# Shaping a nanobody against ribosomal protein uL24

The surface covered by the nanobody was a patch of beta strands and adjoining loops, where small hydrophobic side chains lay among lysines, arginines and glutamates. It belonged to large ribosomal subunit protein uL24 from Similichlamydia, of which the sequence below may represent one domain. Every structure and binding outcome described here was computed, and none was measured.

Target sequence: MSAKWIRVGDLVRILSGKDKGKTGKVLARKGLRVVVEGMNKKTKHVKKSGPEGKGSILSIESPVHISNVSLCFEDGSLLKLRVREHVSGTKELIWTNVSGEVQVFRTIRKARVVTV

Starting nanobody: QVQLVESGGGLVQAGGSLRLSCAASGFTSDDRYMWWYRQAPGKEREWVAAILWISGDTWYADSVKGRFTISRDNAKNTVYLQMNSLKPEDTAVYYCNVLLWLDDGGVDRYWGQGTQVTVSA

Computed backbone of the complex, before any changes:
């Protein structure tokens, strides 16, 4: 499982729990925790910041562990990614489509090589 | 108190440019994401761009890639959205949003009031 490649903006499928099978975009990541839009919502009582002073109830996405999500296509099927490294040091995340053609999912940041 | 104040909206002709600003106050944590969302009349709100404050890493919706650029000014605690090659379909209220990681492992989210962008044909 290539959980280390999950980042903001990626589409993921929830693998367990109340939201199992649902998909959503990653809003944030910190370490092994991710926030996925529309997922793992918790009710919070939030103080009203305004002239009325009345509190409100919000449904806010709470973080989930990355072991409970996986990168997916728009139809919810899981992505199987691998790394391709070029001689220049450039790295790419790639996958193979149903026609057998290699597709680039993402270019990972180029390695900087100092040659003197 | 967390506050987000958007500015820079207005009327612009198609092909033109605008720069939106979102000044943030009431928090100092670098442990945050800043977002631009937009909502056109009769449509659901959609995300447009995001930036991770500490690294400067950015993300864009496909509909705006190559035309919009999100950036930040750490000293002013402000995020920007540079919008180039504007189209009538970019007409919307643009909202700034912050996602803050809390020490207890949770998150908070806050929204600005929005700024109107209108792109005439």
């Amino acid at each position: 499982m290539s959980a280390k490649w999950i980042r903001v903006g990626d589409l993921v499928r929830i693998l367990s729990g109340k939201d199992k099978g649902k998909t959503g975009k990653v809003l944030a990541r910190k370490g092994l925790r991710v926030v996925v839009e529309g997922m793992n919502k918790k009710t919070k009582h939030v103080k009203k910041s305004g002239p009325e002073g009345k509190g409100s109830i919000l449904s806010i996405e709470s973080p989930v562990h990355i072991s409970n999500v996986s990168l997916c296509f728009e139809d919810g099927s899981l992505l199987k990614l691998r790394v391709r490294e070029h001689v220049s040091g450039t790295k790419e995340l790639i996958w193979t489509n149903v026609s057998g053609e290699v597709q680039v999912f993402r270019t990972i940041r180029k390695a900087r090589v100092v040659t003197v | 108190q967390v506050q987000l104040v958007e500015s820079g909206g207005g009327l612009v002709q198609a092909g033109g440019s605008l720069r939106l600003s979102c000044a943030a106050s009431g928090f100092t944590s670098d442990d945050r994401y800043m977002w631009w969302y937009r909502q056109a009349p009769g449509k659901e709100r959609e995300w447009v761009a995001a930036i991770l404050w500490i690294s400067g890493d950015t993300w864009y919706a496909d509909s705006v890639k190559g035309r919009f650029t999100i950036s930040r000014d750490n000293a002013k605690n402000t995020v920007y959205l540079q919008m180039n090659s504007l189209k009538p379909e970019d007409t919307a209220v643009y909202y700034c949003n912050v996602l803050l990681w809390l020490d207890d492992g949770g998150v908070d989210r806050y929204w600005g009031q929005g700024t109107q962008v209108t792109v005439s044909a």

Residues are numbered sequentially along each chain, without an antibody numbering scheme, and CDR1, CDR2 and CDR3 are the nanobody's variable loops. Each mutant was built from and compared with the template, meaning the best design up to that point.

## 1. Methionine in place of Gly106

Gly106, in CDR3, only grazed the target's Pro63. With methionine there, predicted binding was about the same, and the template was kept. The longer side chain brushed Ser62 and Pro63 of the target, apparently finding room but too little surface to bury.

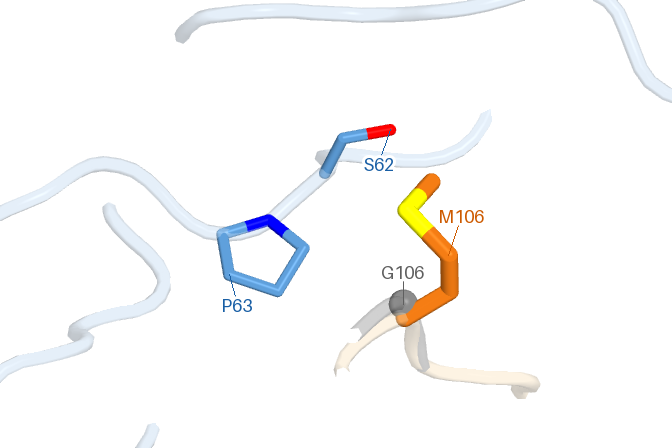
Methionine (orange) in place of Gly106 (gray), with the target's Ser62 and Pro63 in blue. Each close-up shows one of several predicted models, with close polar atoms joined by dashes; a bond that most other predictions lack is treated as absent in the text.

## 2. Serine in place of Asp108

Further along CDR3, Asp108 formed a salt bridge with the target's Lys44. The serine mutant ranked level with the template and was not adopted. Serine made no lasting contact, which suggested that the bridge had contributed little. Exposed charges often gain little by pairing, since water already solvates them well.

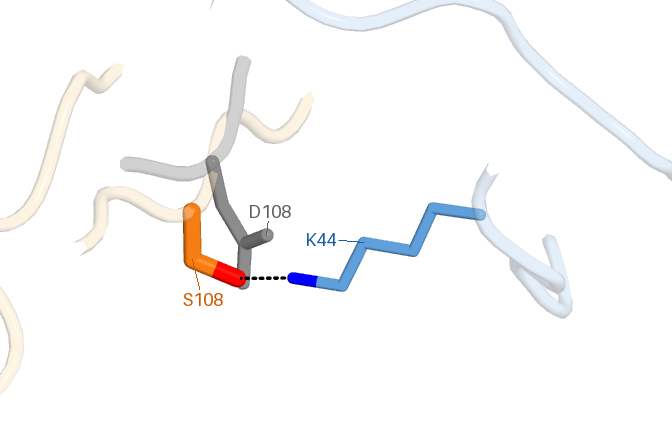
Serine in place of Asp108, shown with the target's Lys44.

## 3. Alanine in place of Ile54

Ile54 lay in CDR2 and had no consistent contact with the target. The alanine mutant was a better predicted binder and became the template. Alanine did not engage the target either, so contacts did not explain the gain. Trimming an unused hydrophobic side chain may have suited the loop itself.

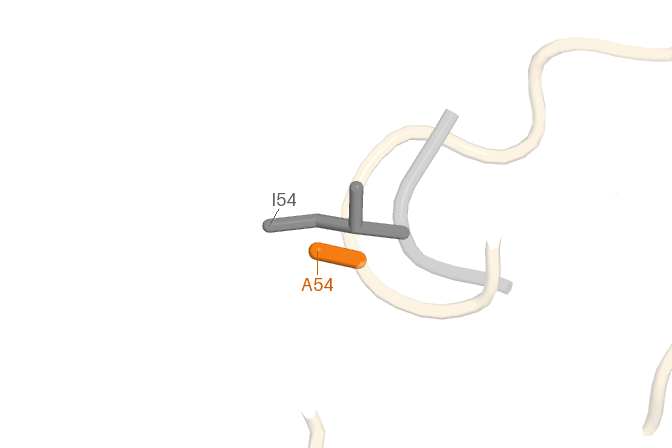
Alanine in place of Ile54, with no target residue near enough to be drawn.

## 4. Serine in place of Asp108, with Ala54

In the template carrying Ala54, Asp108 still paired with the target's Lys44. Substituting serine made no appreciable difference to predicted binding, and aspartate stayed. This time serine lightly touched the target's Ile60, but the salt bridge again seemed dispensable.

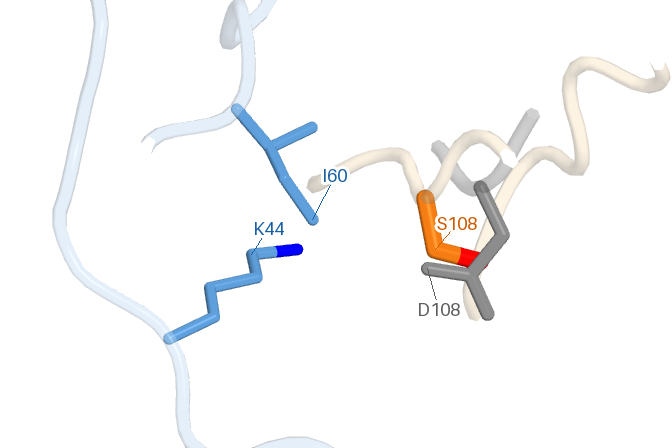
Serine in place of Asp108, shown with the target's Lys44 and Ile60.

## 5. Glutamate in place of Leu52

Leu52, another CDR2 residue, made no persistent contact with the target. The glutamate mutant ranked higher, and the change was carried forward alongside Ala54. Glu52 came into light contact with the target's Arg29, without forming a salt bridge. A negative charge may have suited this lysine- and arginine-rich neighbourhood, although so faint a contact left the explanation uncertain.

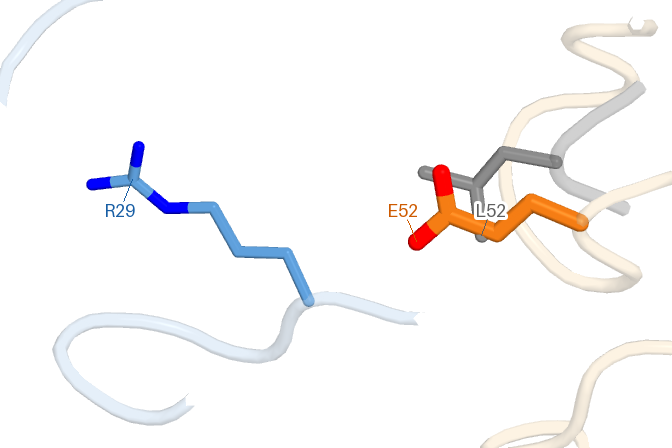
Glutamate in place of Leu52, shown with the target's Arg29.

## 6. Alanine in place of Val107

Val107 of CDR3 rested against the target's Val35 and Pro63, while its backbone hydrogen-bonded to the target's Lys44. Predicted binding was far weaker with alanine, so valine was retained. Ala107 kept the Pro63 contact but lost both Val35 and the hydrogen bond. Valine's branched side chain probably fitted this hydrophobic spot in a way that also held the backbone in position.

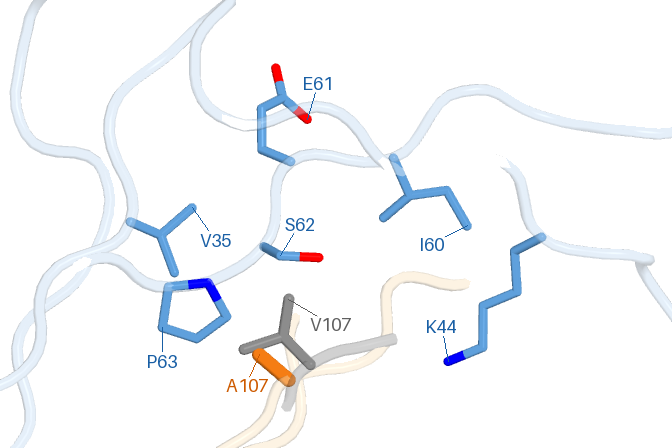
Alanine in place of Val107, shown with the target's Val35, Lys44 and Ile60 through Pro63.

## 7. Tyrosine in place of Ser29

Ser29 sat in CDR1, without a regular partner on the target. Tyrosine made the nanobody a poorer predicted binder and was set aside. The ring found no partner either, leaving no direct explanation at the interface. Its bulk may have disturbed the loop that presented the nanobody's Asp31 and Tyr33.

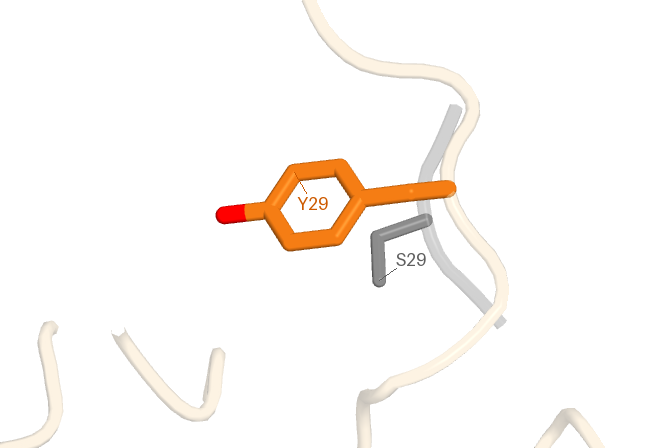
Tyrosine in place of Ser29, with no target residue near enough to be drawn.

## 8. Serine in place of Tyr33

Tyr33 of CDR1 lay against the target's Val8 and Ala28 and hydrogen-bonded to the backbone of its Arg29. The serine mutant ranked lower, and the template stood. Serine merely skimmed the target's Leu27 and Ala28, and the hydrogen bond was gone. Although both residues carry a hydroxyl, serine presumably lacked the reach to use it and the ring to cover the hydrophobic surface.

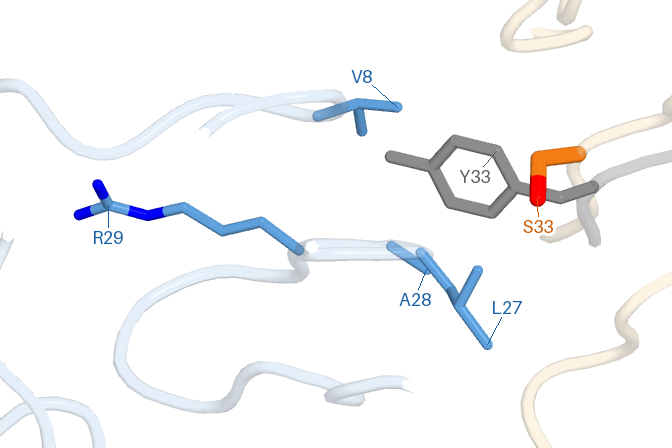
Serine in place of Tyr33, shown with the target's Val8, Leu27, Ala28 and Arg29.

## 9. Threonine in place of Asp31

Also in CDR1, Asp31 leaned against the target's Lys30 and formed a salt bridge with it. The threonine mutant was predicted to bind more weakly and was dropped. Only a glancing contact with Lys30 remained. Loss of the negative charge was the likely cause, suggesting that this ion pair mattered more than the one made by Asp108.

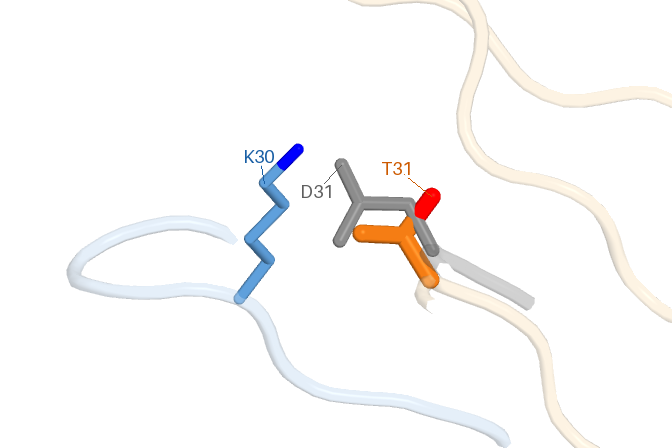
Threonine in place of Asp31, shown with the target's Lys30.

## 10. Serine in place of Asp108, with Glu52 and Ala54

With both CDR2 changes present, Asp108 continued to bridge to the target's Lys44. Serine left the ranking essentially unchanged, so the template remained as it was. The new side chain held no stable contact. Agreement across these backgrounds strengthened the inference that position 108 did not require a charge.

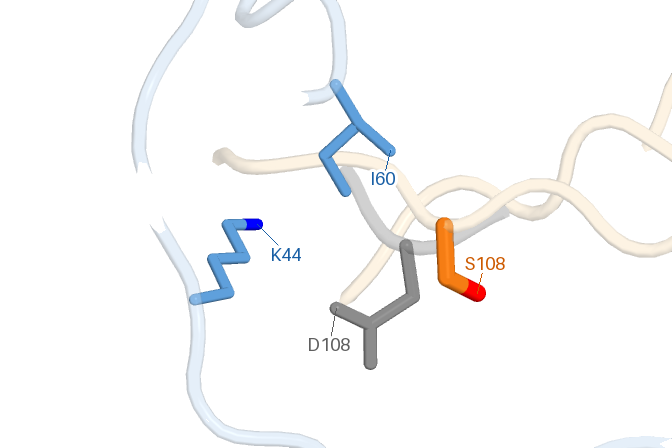
Serine in place of Asp108, shown with the target's Lys44 and Ile60.

## 11. Leucine in place of Asp108

The same aspartate, partner of the target's Lys44, was next exchanged for a hydrophobic residue. This change was expected to hurt binding and was not kept. Leucine settled against Lys44 with no salt bridge. Because serine had given up that bridge without penalty, the likelier problem was a bulkier, nonpolar group beside a charged residue.

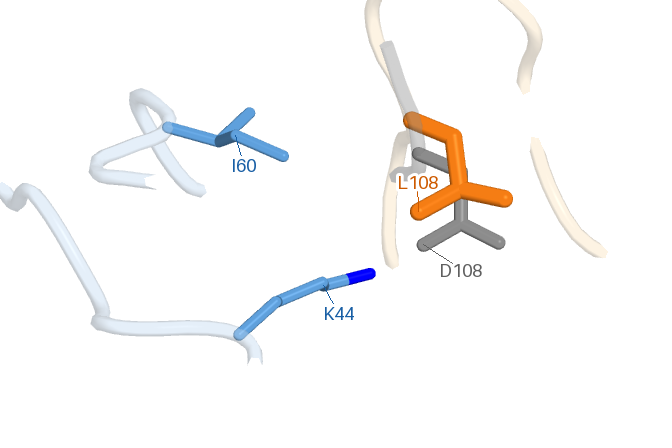
Leucine in place of Asp108, shown with the target's Lys44 and Ile60.

## 12. Glycine in place of Arg109

In the template, Arg109 of CDR3 lay along the target's Leu27 and made a salt bridge to its Glu61. Predicted binding was weaker with glycine, and arginine stayed. Gly109 had no sustained contact, and the nanobody's Leu99 also lost its hold on the target's Ala28 and Val35. Removing the side chain and freeing the backbone may therefore have loosened other parts of CDR3.

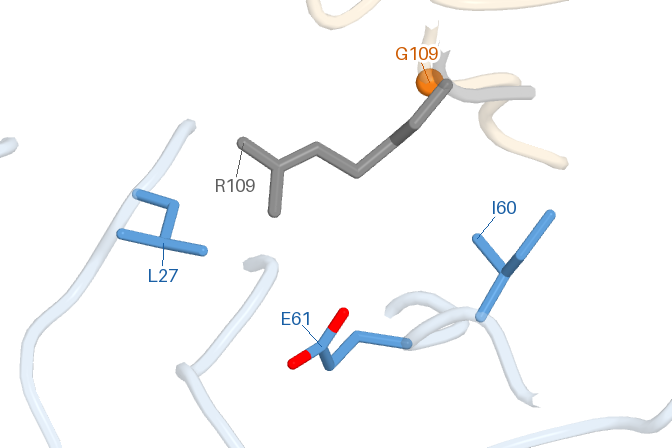
Glycine in place of Arg109, shown with the target's Leu27, Ile60 and Glu61.

## 13. Methionine in place of Val107

Here a longer side chain replaced the valine that contacted the target's Val35 and Pro63 and made a backbone hydrogen bond to Lys44. The mutant ranked far lower and was discarded. It could not be placed reliably on the target, so no new contacts could be assigned. Taken with alanine, the result suggested that hydrophobicity alone was insufficient and that the site favored valine's size and branching.

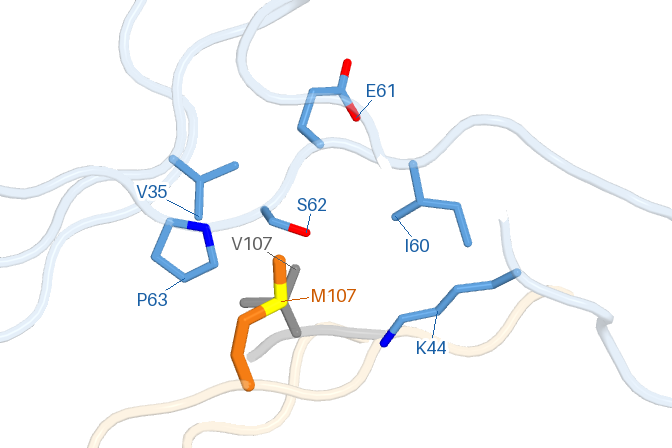
Methionine in place of Val107, shown with the target's Val35, Lys44 and Ile60 through Pro63.

## 14. Phenylalanine in place of Gly105

Gly105 of CDR3 made only light contact with the target's Arg33 and Pro63 in this template. The phenylalanine mutant was neither a better nor a poorer predicted binder, and glycine was retained. The ring lay against Arg33, a common pairing for aromatic residues. Any benefit may have been offset by the loss of glycine's backbone freedom.

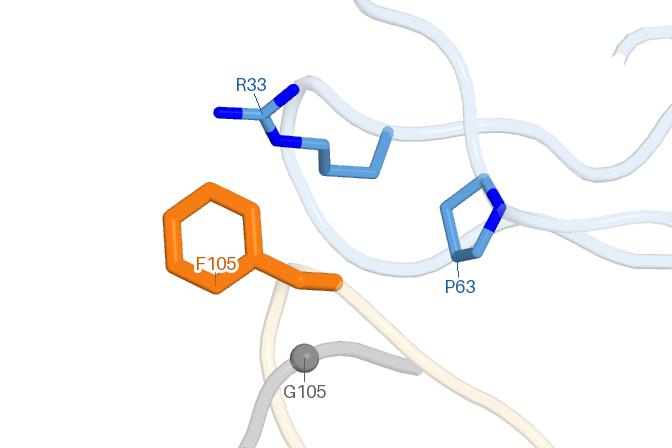
Phenylalanine in place of Gly105, shown with the target's Arg33 and Pro63.

## 15. Tyrosine in place of Leu102

Leu102, in CDR3, just reached the target's Lys44. Tyrosine lowered the ranking and was not carried forward. It made no dependable contact, but losing so light a touch hardly explained the decline. Leucine may have helped to shape the loop around the neighbouring Trp101.

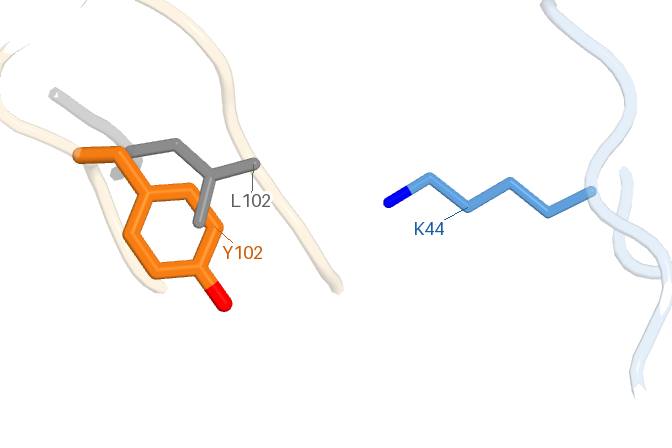
Tyrosine in place of Leu102, shown with the target's Lys44.

## 16. Aspartate in place of Trp101

Trp101 of CDR3 spread across the target's Ala28, Arg29, Lys30, Arg33, Val35 and Pro63. With aspartate, predicted binding was far weaker, and the template was kept. No trustworthy arrangement of the complex emerged. The broad indole ring had probably anchored the loop against hydrophobic residues and the aliphatic stems of basic ones. A small carboxylate could not be expected to do this, despite the positive charges nearby.

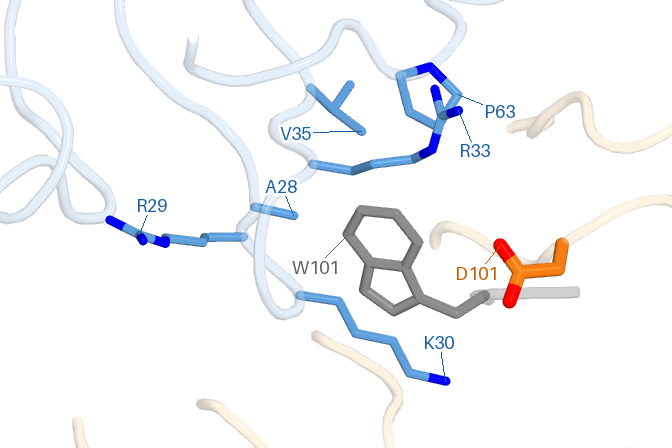
Aspartate in place of Trp101, laid onto the template's pose and shown with the target's Ala28, Arg29, Lys30, Arg33, Val35 and Pro63.

## 17. Leucine in place of Trp35

Trp35, at the end of CDR1, contacted the target's Val8 and Leu27. The leucine mutant was predicted to bind more tightly and became the template. Leu35 kept Leu27 and gave up Val8, while the nanobody's Tyr37 gained contact with the target's Glu37 and its Trp59 with the target's Arg7. The smaller side chain may have let the surfaces settle together differently. That gain came even though the nanobody's Lys65 now lay near the like-charged Arg7.

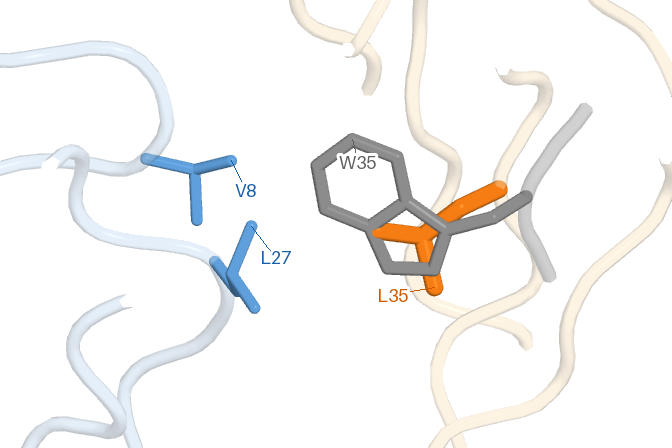
Leucine in place of Trp35, shown with the target's Val8 and Leu27.

## The resulting nanobody

The best design combined Leu35, Glu52 and Ala54. It ranked far higher than the starting nanobody, and its interface was predicted with confidence.

Final sequence: QVQLVESGGGLVQAGGSLRLSCAASGFTSDDRYMLWYRQAPGKEREWVAAIEWASGDTWYADSVKGRFTISRDNAKNTVYLQMNSLKPEDTAVYYCNVLLWLDDGGVDRYWGQGTQVTVSA

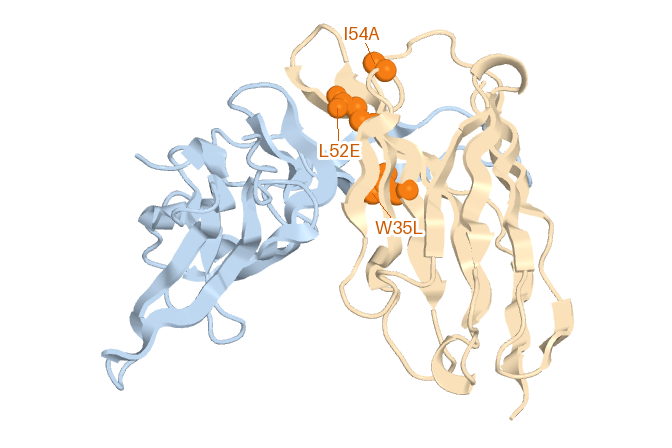
The final complex, with the target in pale blue, the nanobody in pale orange and the side chains that differ from the start as orange spheres.

## What this target wants from a binder

The predictions favored a closely fitted hydrophobic centre over the target's Ala28, Val35 and Pro63. Binder position 101 called for a broad aromatic side chain, tryptophan, and position 107 for a compact branched one, valine, with its backbone bonded to the target's Lys44. Tyr33 added an aromatic ring and a hydrogen bond to the target's backbone. At binder position 35, leucine was preferred to tryptophan against the target's Leu27.

Around this centre, the models favored aspartate at position 31, facing the target's Lys30, and arginine at 109, facing its Glu61. Position 108 accepted a small polar residue with or without charge. In CDR2, glutamate at 52 and alanine at 54 were preferred to the original hydrophobic residues, for reasons the contacts did not settle.

The predictions argued most strongly against replacing Trp101 with a small charged residue or resizing Val107. They also disfavored stripping the side chains of Tyr33 or Arg109, neutralizing Asp31, and placing leucine at 108 or tyrosine at 29 or 102. Extra bulk at 105 or 106 was tolerated but brought no predicted gain.